Scientist: How does a binder grip a site that combines the edge of a strand, whose backbone needs hydrogen-bond partners, with a mostly nonpolar helix face that includes a glutamate? That is the problem posed by a bacterial AB hydrolase-1 domain-containing protein.

The target sequence: MSRLRRDGVALFYEEAGVGEPPMLLVHGLGCCHTHLTPQLEHFSDDHRVVAVDLRGHGQSDAPHQEYTIEGFADDLAWVCAQLGLENPVVVGHSLGGEICLALAASYPDLPAPSWPWTPRSCRRERGPR

The starting minibinder: MSDVDNAVELFRRNTGLEGLIEEIREERLSKTSSIVSIRARGYVFIFFVRDGVPPDVIVRAAQ

The predicted pose of the binder on its target:
């Protein structure tokens, strides 16, 4: 449980687990990181997982400003850099999904380039490296 | 509008990478939900499409 401060704005995150690739969980409009607690708990068995409260949401600061998908993506890229999340698998719910798309498009060096993903139906094995 | 069309529009709107799409797959999960996967630029963009709600998205490397 921690905060990072970007230009006077505190961004809250929760972190659990160890292992590669790291994972970044992004909630939707009107929600916060606890909306993704089941995903955090599930993936943290084998991965370092970070769930962020977006600017203006949850336990993050909510300055009076314009909020844009690109602005959220910039915040998340900055958070990844501060926490050393290199090449994460990014997971987004609803608006968080749009933010993940924008993040990957604007910061192509962040998504994990080689992680083998296995479907939930194969949960007894999380895939080879 | 099909589930594939919805995923591709969301992808196009937020990435601008529609000209680099290499492959699209769809797996029907139920009457109202499907998984649409788009492969582009070395990544797989996985869309969980459900009627009446915006899709959830996973982005991961294709290799």
């Amino acid at each position: 449980m921690s905060r990072l401060r970007r230009d006077g704005v505190a961004l809250f995150y929760e972190e659990a687990g160890v292992g590669e690739p790291p994972m970044l969980l992004v909630h939707g409009l009107g929600c916060c990181h606890t909306h993704l607690t089941p995903q955090l708990e599930h993936f943290s068995d084998d991965h370092r997982v970070v769930a962020v409260d977006l600017r203006g949401h949850g336990q993050s600061d909510a300055p009076h400003q314009e909020y844009t998908i690109e602005g959220f993506a910039d915040d998340l890229a900055w958070v990844c850099a501060q926490l050393g999340l290199e090449n994460p698998v990014v997971v987004g719910h609803s608006l968080g999904g749009e933010i993940c798309l924008a993040l990957a498009a604007s910061y192509p060096d962040l998504p994990a380039p080689s992680w083998p993903w296995t479907p939930r139906s194969c949960r007894r094995e999380r895939g080879p490296r | 509008m099909s589930d594939v069309d919805n995923a591709v529009e969301l992808f196009r709107r937020n990435t601008g990478l529609e000209g680099l799409i290499e492959e699209i797959r769809e797996e029907r999960l139920s009457k109202t939900s499907s998984i649409v996967s788009i492969r582009a630029r070395g990544y797989v963009f996985i869309f969980f499409v459900r009627d009446g709600v915006p899709p959830d998205v996973i982005v991961r490397a294709a290799q």

Colleague: The structures and outcomes here are all computed, not measured. Every substitution is in the 63-residue binder, and any higher-numbered residue belongs to the target. Initially, the binder's fourth strand pairs with the target's strand through backbone hydrogen bonds, V57 to G92 and V59 to V90. Its first helix and third strand cover the target helix around E98, L101, A104 and A105.

Scientist: What is the impact of T15->V + D56->S on binding strength?

Colleague: Predicted binding strength decreases sharply. In the starting design, T15 in the first helix rests against L101 and A105, while D56 in the fourth strand hydrogen-bonds to H93 and the S94 backbone. The variant cannot be placed reliably on the target, so its contacts offer no explanation. The starting design remains the current lead.

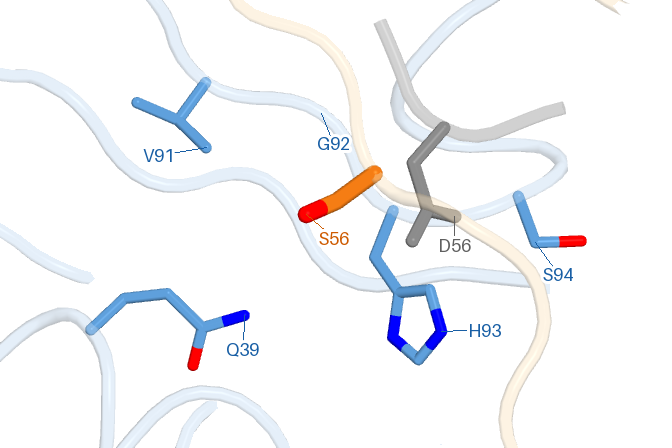
D56->S is shown near target Q39, H93 and S94, with the old side chain gray, the new one orange and target residues blue. Throughout, dashed lines are the polar contacts of just the one model drawn; some don't hold up in repeat predictions, and the text doesn't count them.

Scientist: What's the binding verdict on F47->L + P55->F?

Colleague: Favorable: stronger predicted binding, and both substitutions carry forward. P55 only grazes S94, whereas F55 forms a backbone hydrogen bond with it. Proline lacks an amide hydrogen, so replacing it plausibly extends the strand pairing. Meanwhile, position 47 in the third strand gives up its L101 contact, and binder R41 and D56 lose bonds to the target backbone. Neither substitution can take sole credit.

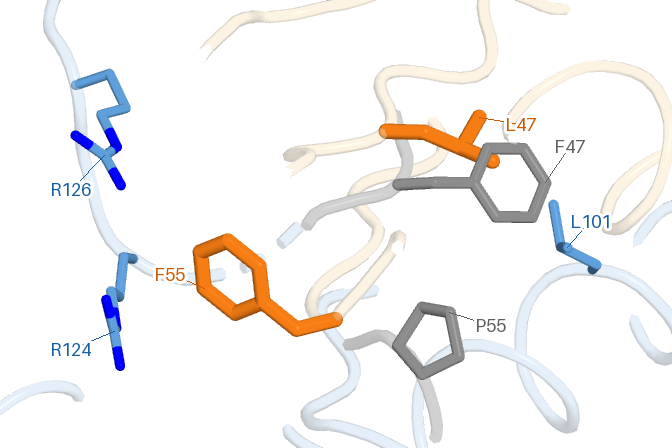
F47->L + P55->F is shown with target L101, R124 and R126.

Scientist: With V57->I + R60->Y, is binding tightened or loosened?

Colleague: Greatly loosened, by the look of the prediction. I57 keeps valine's bond to G92 and its contacts with G97 and L101, while Y60 only brushes V89, where arginine packs. Binder L17 also leaves A105. Isoleucine's extra carbon may fit poorly against the target helix, though its unchanged contacts don't show this.

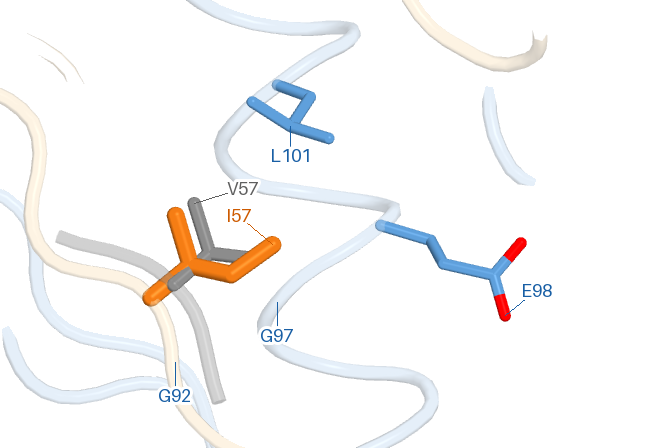
V57->I is shown with target G92, G97, E98 and L101.

Scientist: If we swap in L17->D + V59->A, does the binder hold on any differently?

Colleague: Yes, it is predicted to lose some hold, and it shifts position. The loop residue L17 touches A105, but aspartate has no lasting contact. A59 keeps the backbone bond to V90 while losing valine's packing against V90 and C100. Both substitutions remove nonpolar contact, which a new one between binder F11 and L101 apparently cannot replace.

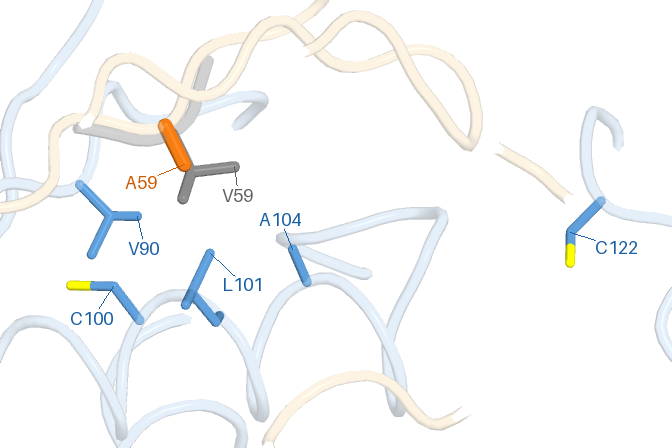
V59->A is shown with target V90, C100, L101 and A104.

Scientist: How would you characterise the impact of T15->P + I46->Y on the bound state?

Colleague: The modelled bound state is destabilised. P15 loses threonine's contacts with L101 and A105, the binder shifts, and neighbouring N14 lets go of E98. Proline may distort the first helix here. Position 46, in the third strand, has no consistent target contact before or after, though it could act through the fold.

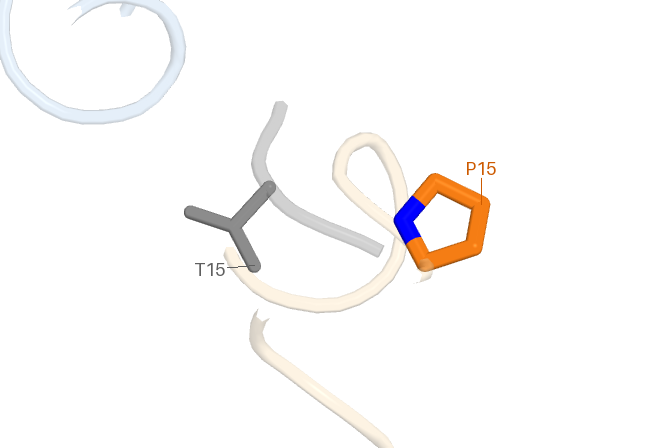
T15->P is shown with the old binder laid onto the new pose and no target residue close enough to draw.

Scientist: What does N14->I + Y43->K do to binding strength?

Colleague: Predicted binding strength increases, making this the current lead. In the first helix, I14 gives up asparagine's hydrogen bond to E98 but still lies against E98 and L101, and now reaches A102. A nonpolar side chain may suit that largely greasy face. In the third strand, K43 keeps tyrosine's bond to the P108 backbone, though not its A104 contact. Binder D56 also regains its bond to S94.

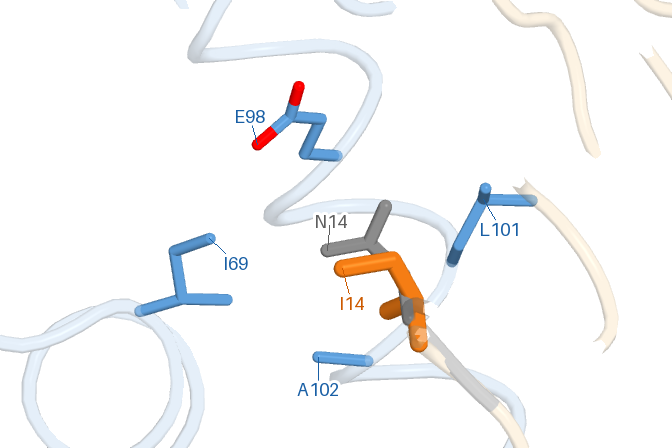
N14->I is shown with target I69, E98, L101 and A102.

Scientist: What's the verdict on V59->F + A61->V?

Colleague: Unfavorable: much weaker predicted binding, with no dependable bound arrangement. In the current lead, V59 nestles against V90 and C100, while A61, further along the strand, makes no regular contact. A phenyl ring may be too large for the space between the target's strand and helix.

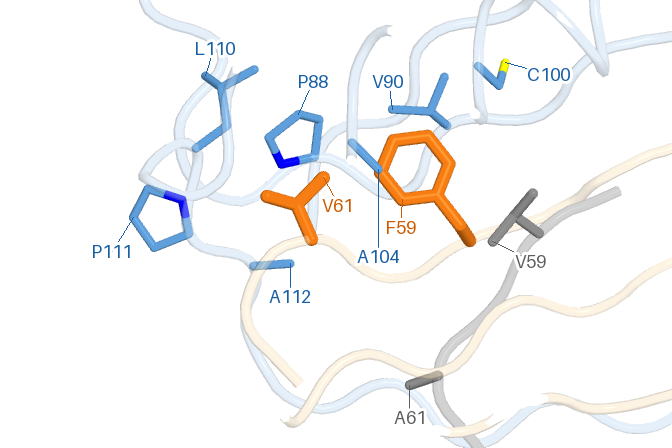
V59->F + A61->V is shown with target P88, V90, C100 and A104.

Scientist: Does G42->K + I58->P tighten or loosen binding?

Colleague: It loosens predicted binding severely, leaving the binder's placement uncertain. G42 is a loop residue without a regular target partner, but I58 lies against V91, between the two residues that bond to G92 and V90. Proline there probably disrupts the geometry of the pairing strand.

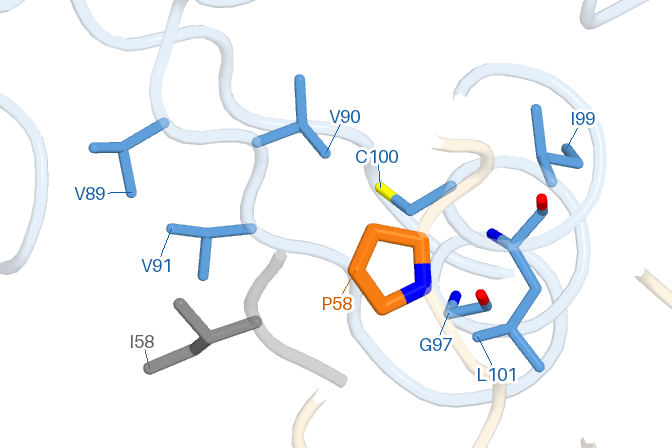
I58->P is shown laid onto the earlier design's pose, near target V89, V90 and V91.

Scientist: With R13->A + G42->A, does the binder hold the target any differently?

Colleague: Not really; the predicted hold is about the same, and the current lead stays. R13, in the first helix, only skims E98 in this design, and alanine makes no lasting contact. Position 42 stays out of contact too, so there seems little to lose at either site.

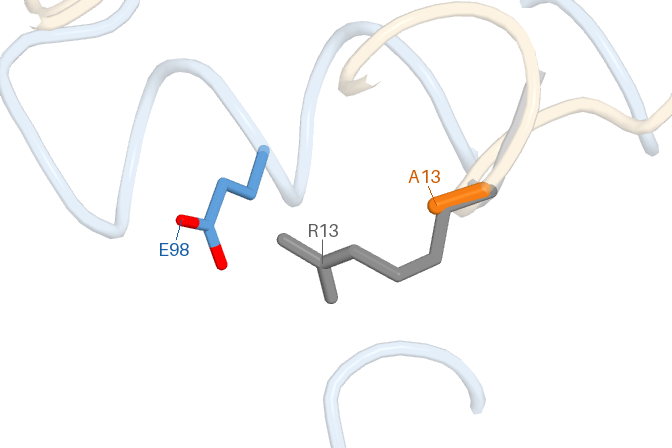
R13->A is shown with target E98.

Scientist: How does F45->W + V59->F affect the bound state?

Colleague: The computed bound state is strongly destabilised, and no trustworthy pose emerges. In the current lead, F45 in the third strand covers L101 and A104, while V59 meets V90 and C100. Enlarging both may overcrowd the interface. V59->F again accompanies a large loss, so tryptophan's own effect is unclear.

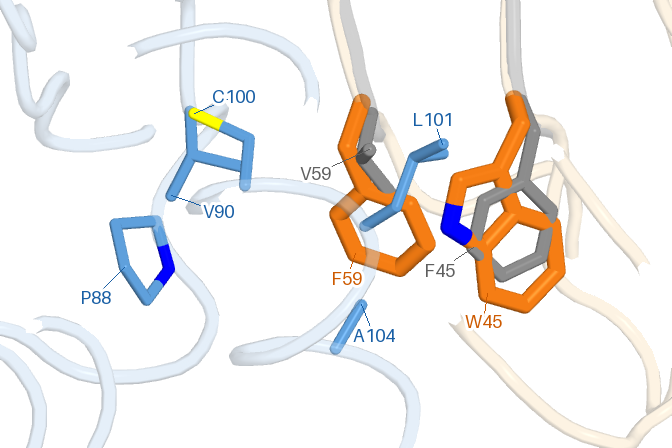
F45->W + V59->F is shown laid onto the earlier design's pose, with target V90, C100, L101 and A104.

Scientist: What is the impact of F45->S + V57->K on binding strength?

Colleague: Expected binding strength falls steeply, and the binder finds no convincing position. Serine removes the ring covering L101 and A104, while lysine puts a long, charged side chain where valine meets G97 and L101. Lost nonpolar packing and burial of an unpaired charge are both plausible causes.

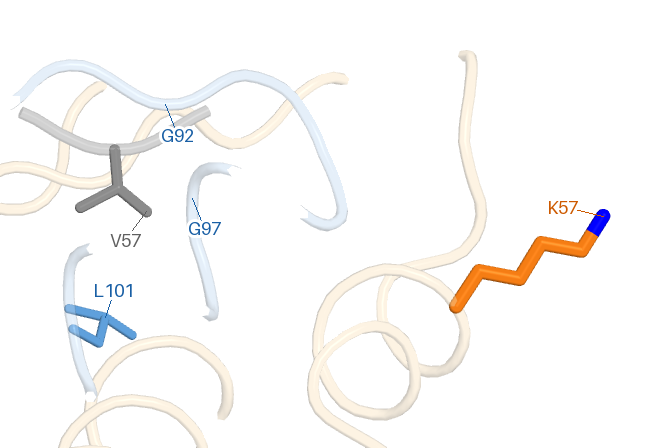
V57->K is shown laid onto the earlier design's pose, with target G92, G97 and L101.

Scientist: What's the binding verdict on F55->W + I58->T?

Colleague: Indifferent: no real predicted change, so neither is kept. W55 preserves the backbone bond to S94, and T58 rests on V91 as isoleucine does, although binder D56 loses its H93 packing and S94 bond. Threonine is branched and well suited to strands, so backbone shape may matter more here than exact side-chain identity.

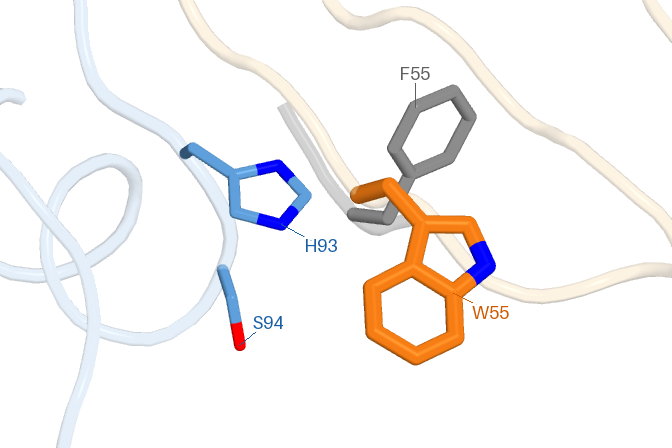
F55->W is shown with target H93 and S94.

Scientist: With L10->A + F45->L, is binding tightened or loosened?

Colleague: Much loosened, according to the prediction. L10 in the first helix lies against E98 and L101, whereas alanine hardly reaches L101. L45 retains the L101 contact but misses A104. Binder V59 and R60 also lose packing against the target strand, suggesting that smaller side chains over the helix unsettle the wider interface.

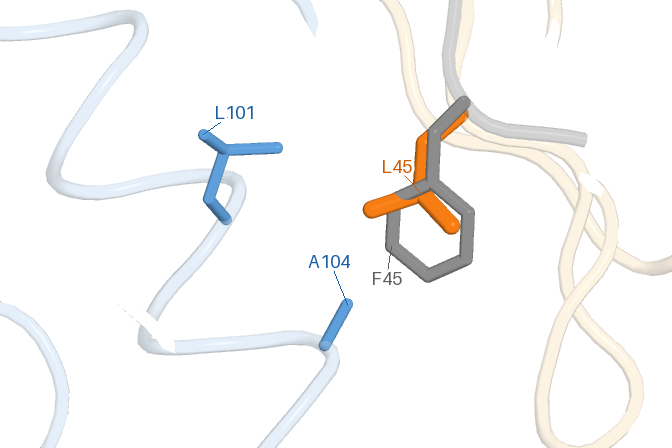
F45->L is shown with target L101 and A104.

Scientist: If we swap in I14->N + K43->F, does the hold change?

Colleague: Yes, the modelled hold weakens. N14 recovers its hydrogen bond to E98 but loses A102. F43 touches A104 and P108, yet has no side-chain donor to replace lysine's bond to the P108 backbone. This fits a preference for nonpolar packing at 14, a donor at 43, or both.

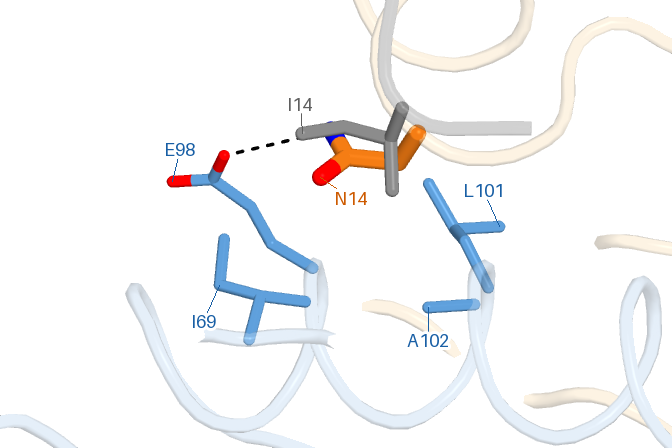
I14->N is shown with target I69, E98, L101 and A102.

Scientist: How would you characterise the bound state with K31->E + D56->M?

Colleague: It is predicted to be stabilised, and this variant becomes the current lead. M56 trades aspartate's hydrogen bonds to H93 and S94 for packing against V91. Methionine is easier to remove from water than a carboxylate, which may favor the trade. The loop position 31 has no persistent target contact either way, but its charge reversal could still contribute.

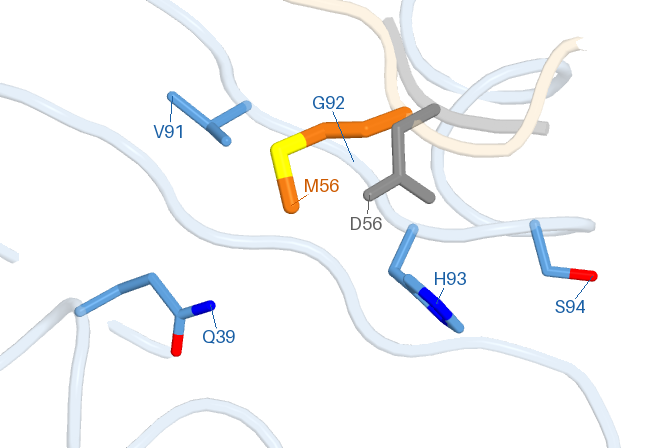
D56->M is shown with target Q39, V91, H93 and S94.

Scientist: What does L17->A + V57->Y do to binding strength?

Colleague: Computed binding strength drops greatly. A17 loses leucine's contact with A105. Y57 keeps valine's contacts and adds S94, but binder L10, R41 and V59 each lose an interaction. The large ring may gain its extra contact by pushing other parts of the interface apart.

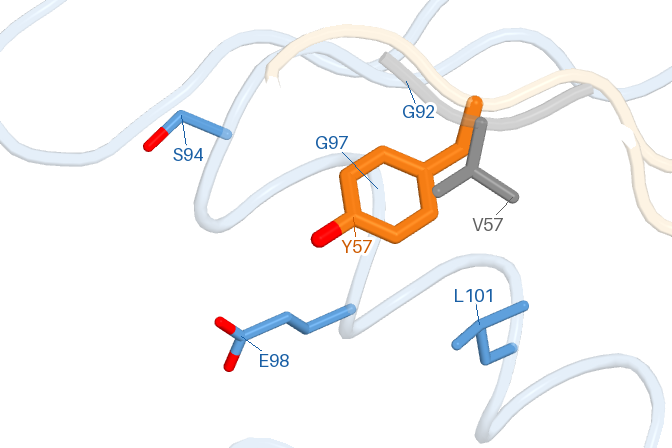
V57->Y is shown with target G92, S94, G97 and L101.

Scientist: What's the verdict on I14->T + F45->L?

Colleague: Unfavorable: far weaker predicted binding. T14 touches E98, L101 and A102 as isoleucine does, though it has less nonpolar surface. L45 again misses A104, and binder V59 loses its packing against V90. Two large losses involving F45->L suggest that the ring's reach matters, without isolating it.

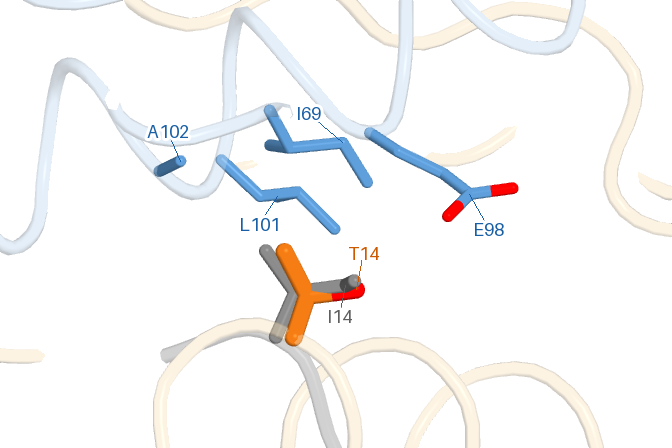
I14->T is shown with target I69, E98, L101 and A102.

Scientist: Does L10->V + K43->I tighten or loosen binding?

Colleague: It loosens it, going by the prediction. The shorter V10 only grazes E98 and L101, while I43 still touches A104 and P108 but loses lysine's hydrogen bond. The binder shifts, bringing its I35 and I46 against W117 and moving V59's packing from V90 to P111. Those new contacts apparently don't compensate.

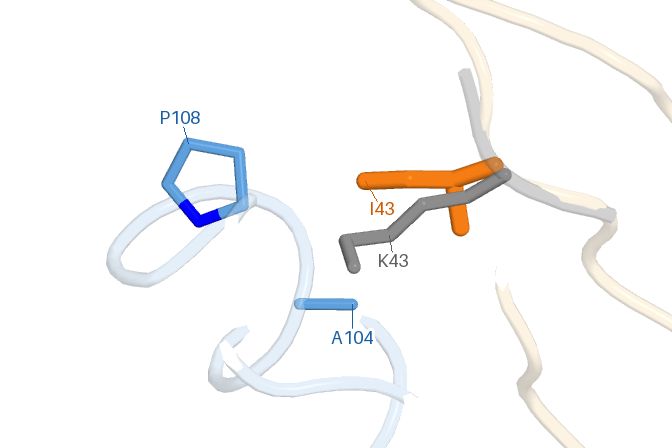
K43->I is shown with target A104 and P108, with the old binder laid onto the new pose.

Scientist: With R13->F + V57->I, does the binder hold on any differently?

Colleague: Yes, its predicted hold is much weaker. In the current lead, R13 forms a salt bridge with E98, whereas phenylalanine finds no stable partner. I57 again retains valine's contacts, while binder V59 loses packing against V90. The lost charge pair may matter, but both variants containing V57->I fare badly, hinting at little spare room there.

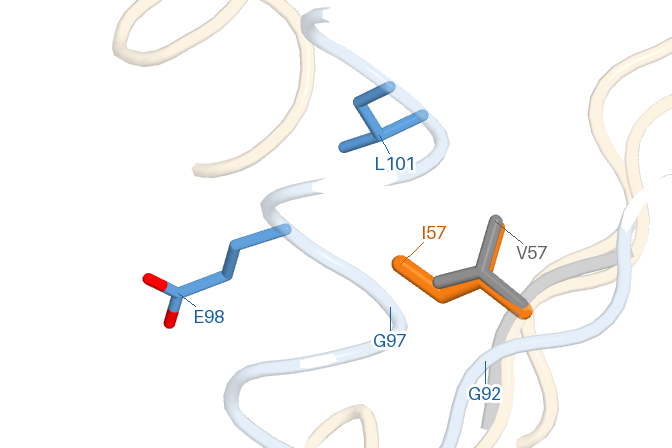
V57->I is shown beside target G92, G97, E98 and L101.

Scientist: Which design comes out best overall?

Colleague: The one carrying N14->I + K31->E + Y43->K + F47->L + P55->F + D56->M. Its predicted binding is far better than the starting design's, and its interface is modelled with confidence.

Its sequence: MSDVDNAVELFRRITGLEGLIEEIREERLSETSSIVSIRARGKVFILFVRDGVPFMVIVRAAQ

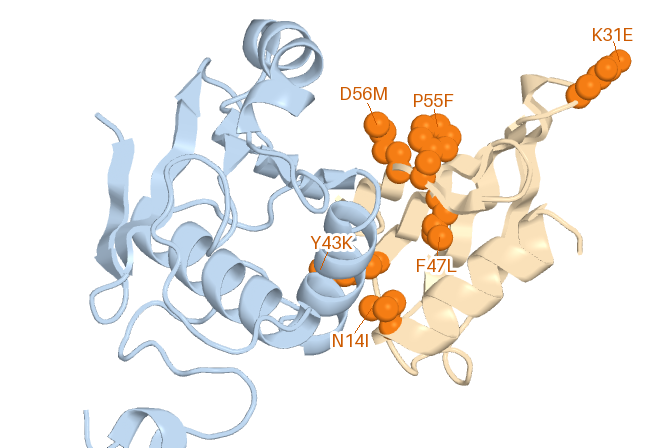
The whole final complex is shown with the target pale blue, the binder pale orange and side chains that differ from the start as orange spheres.

Scientist: So what does this target want from a binder?

Colleague: The predictions favor a regular strand whose backbone pairs through binder positions 55, 57 and 59 with target S94, G92 and V90. They favor compact valines at 57 and 59, and methionine at 56 against V91. There is some latitude for phenylalanine or tryptophan at 55, and isoleucine or threonine at 58.

Over the target helix, they favor nonpolar cover around L101 from binder L10, I14 and F45, with T15 and L17 reaching A105. Polar contacts complete the site, with a hydrogen-bond donor at binder position 43 for the P108 backbone and, less certainly, R13 beside E98.

Because the substitutions come in pairs, each individual preference is an inference. With that limit, the predictions argue against proline in the pairing strand or contacting helix, extra bulk at 57 or 59, charge at 57, and smaller side chains at 10, 17, 45 or 59.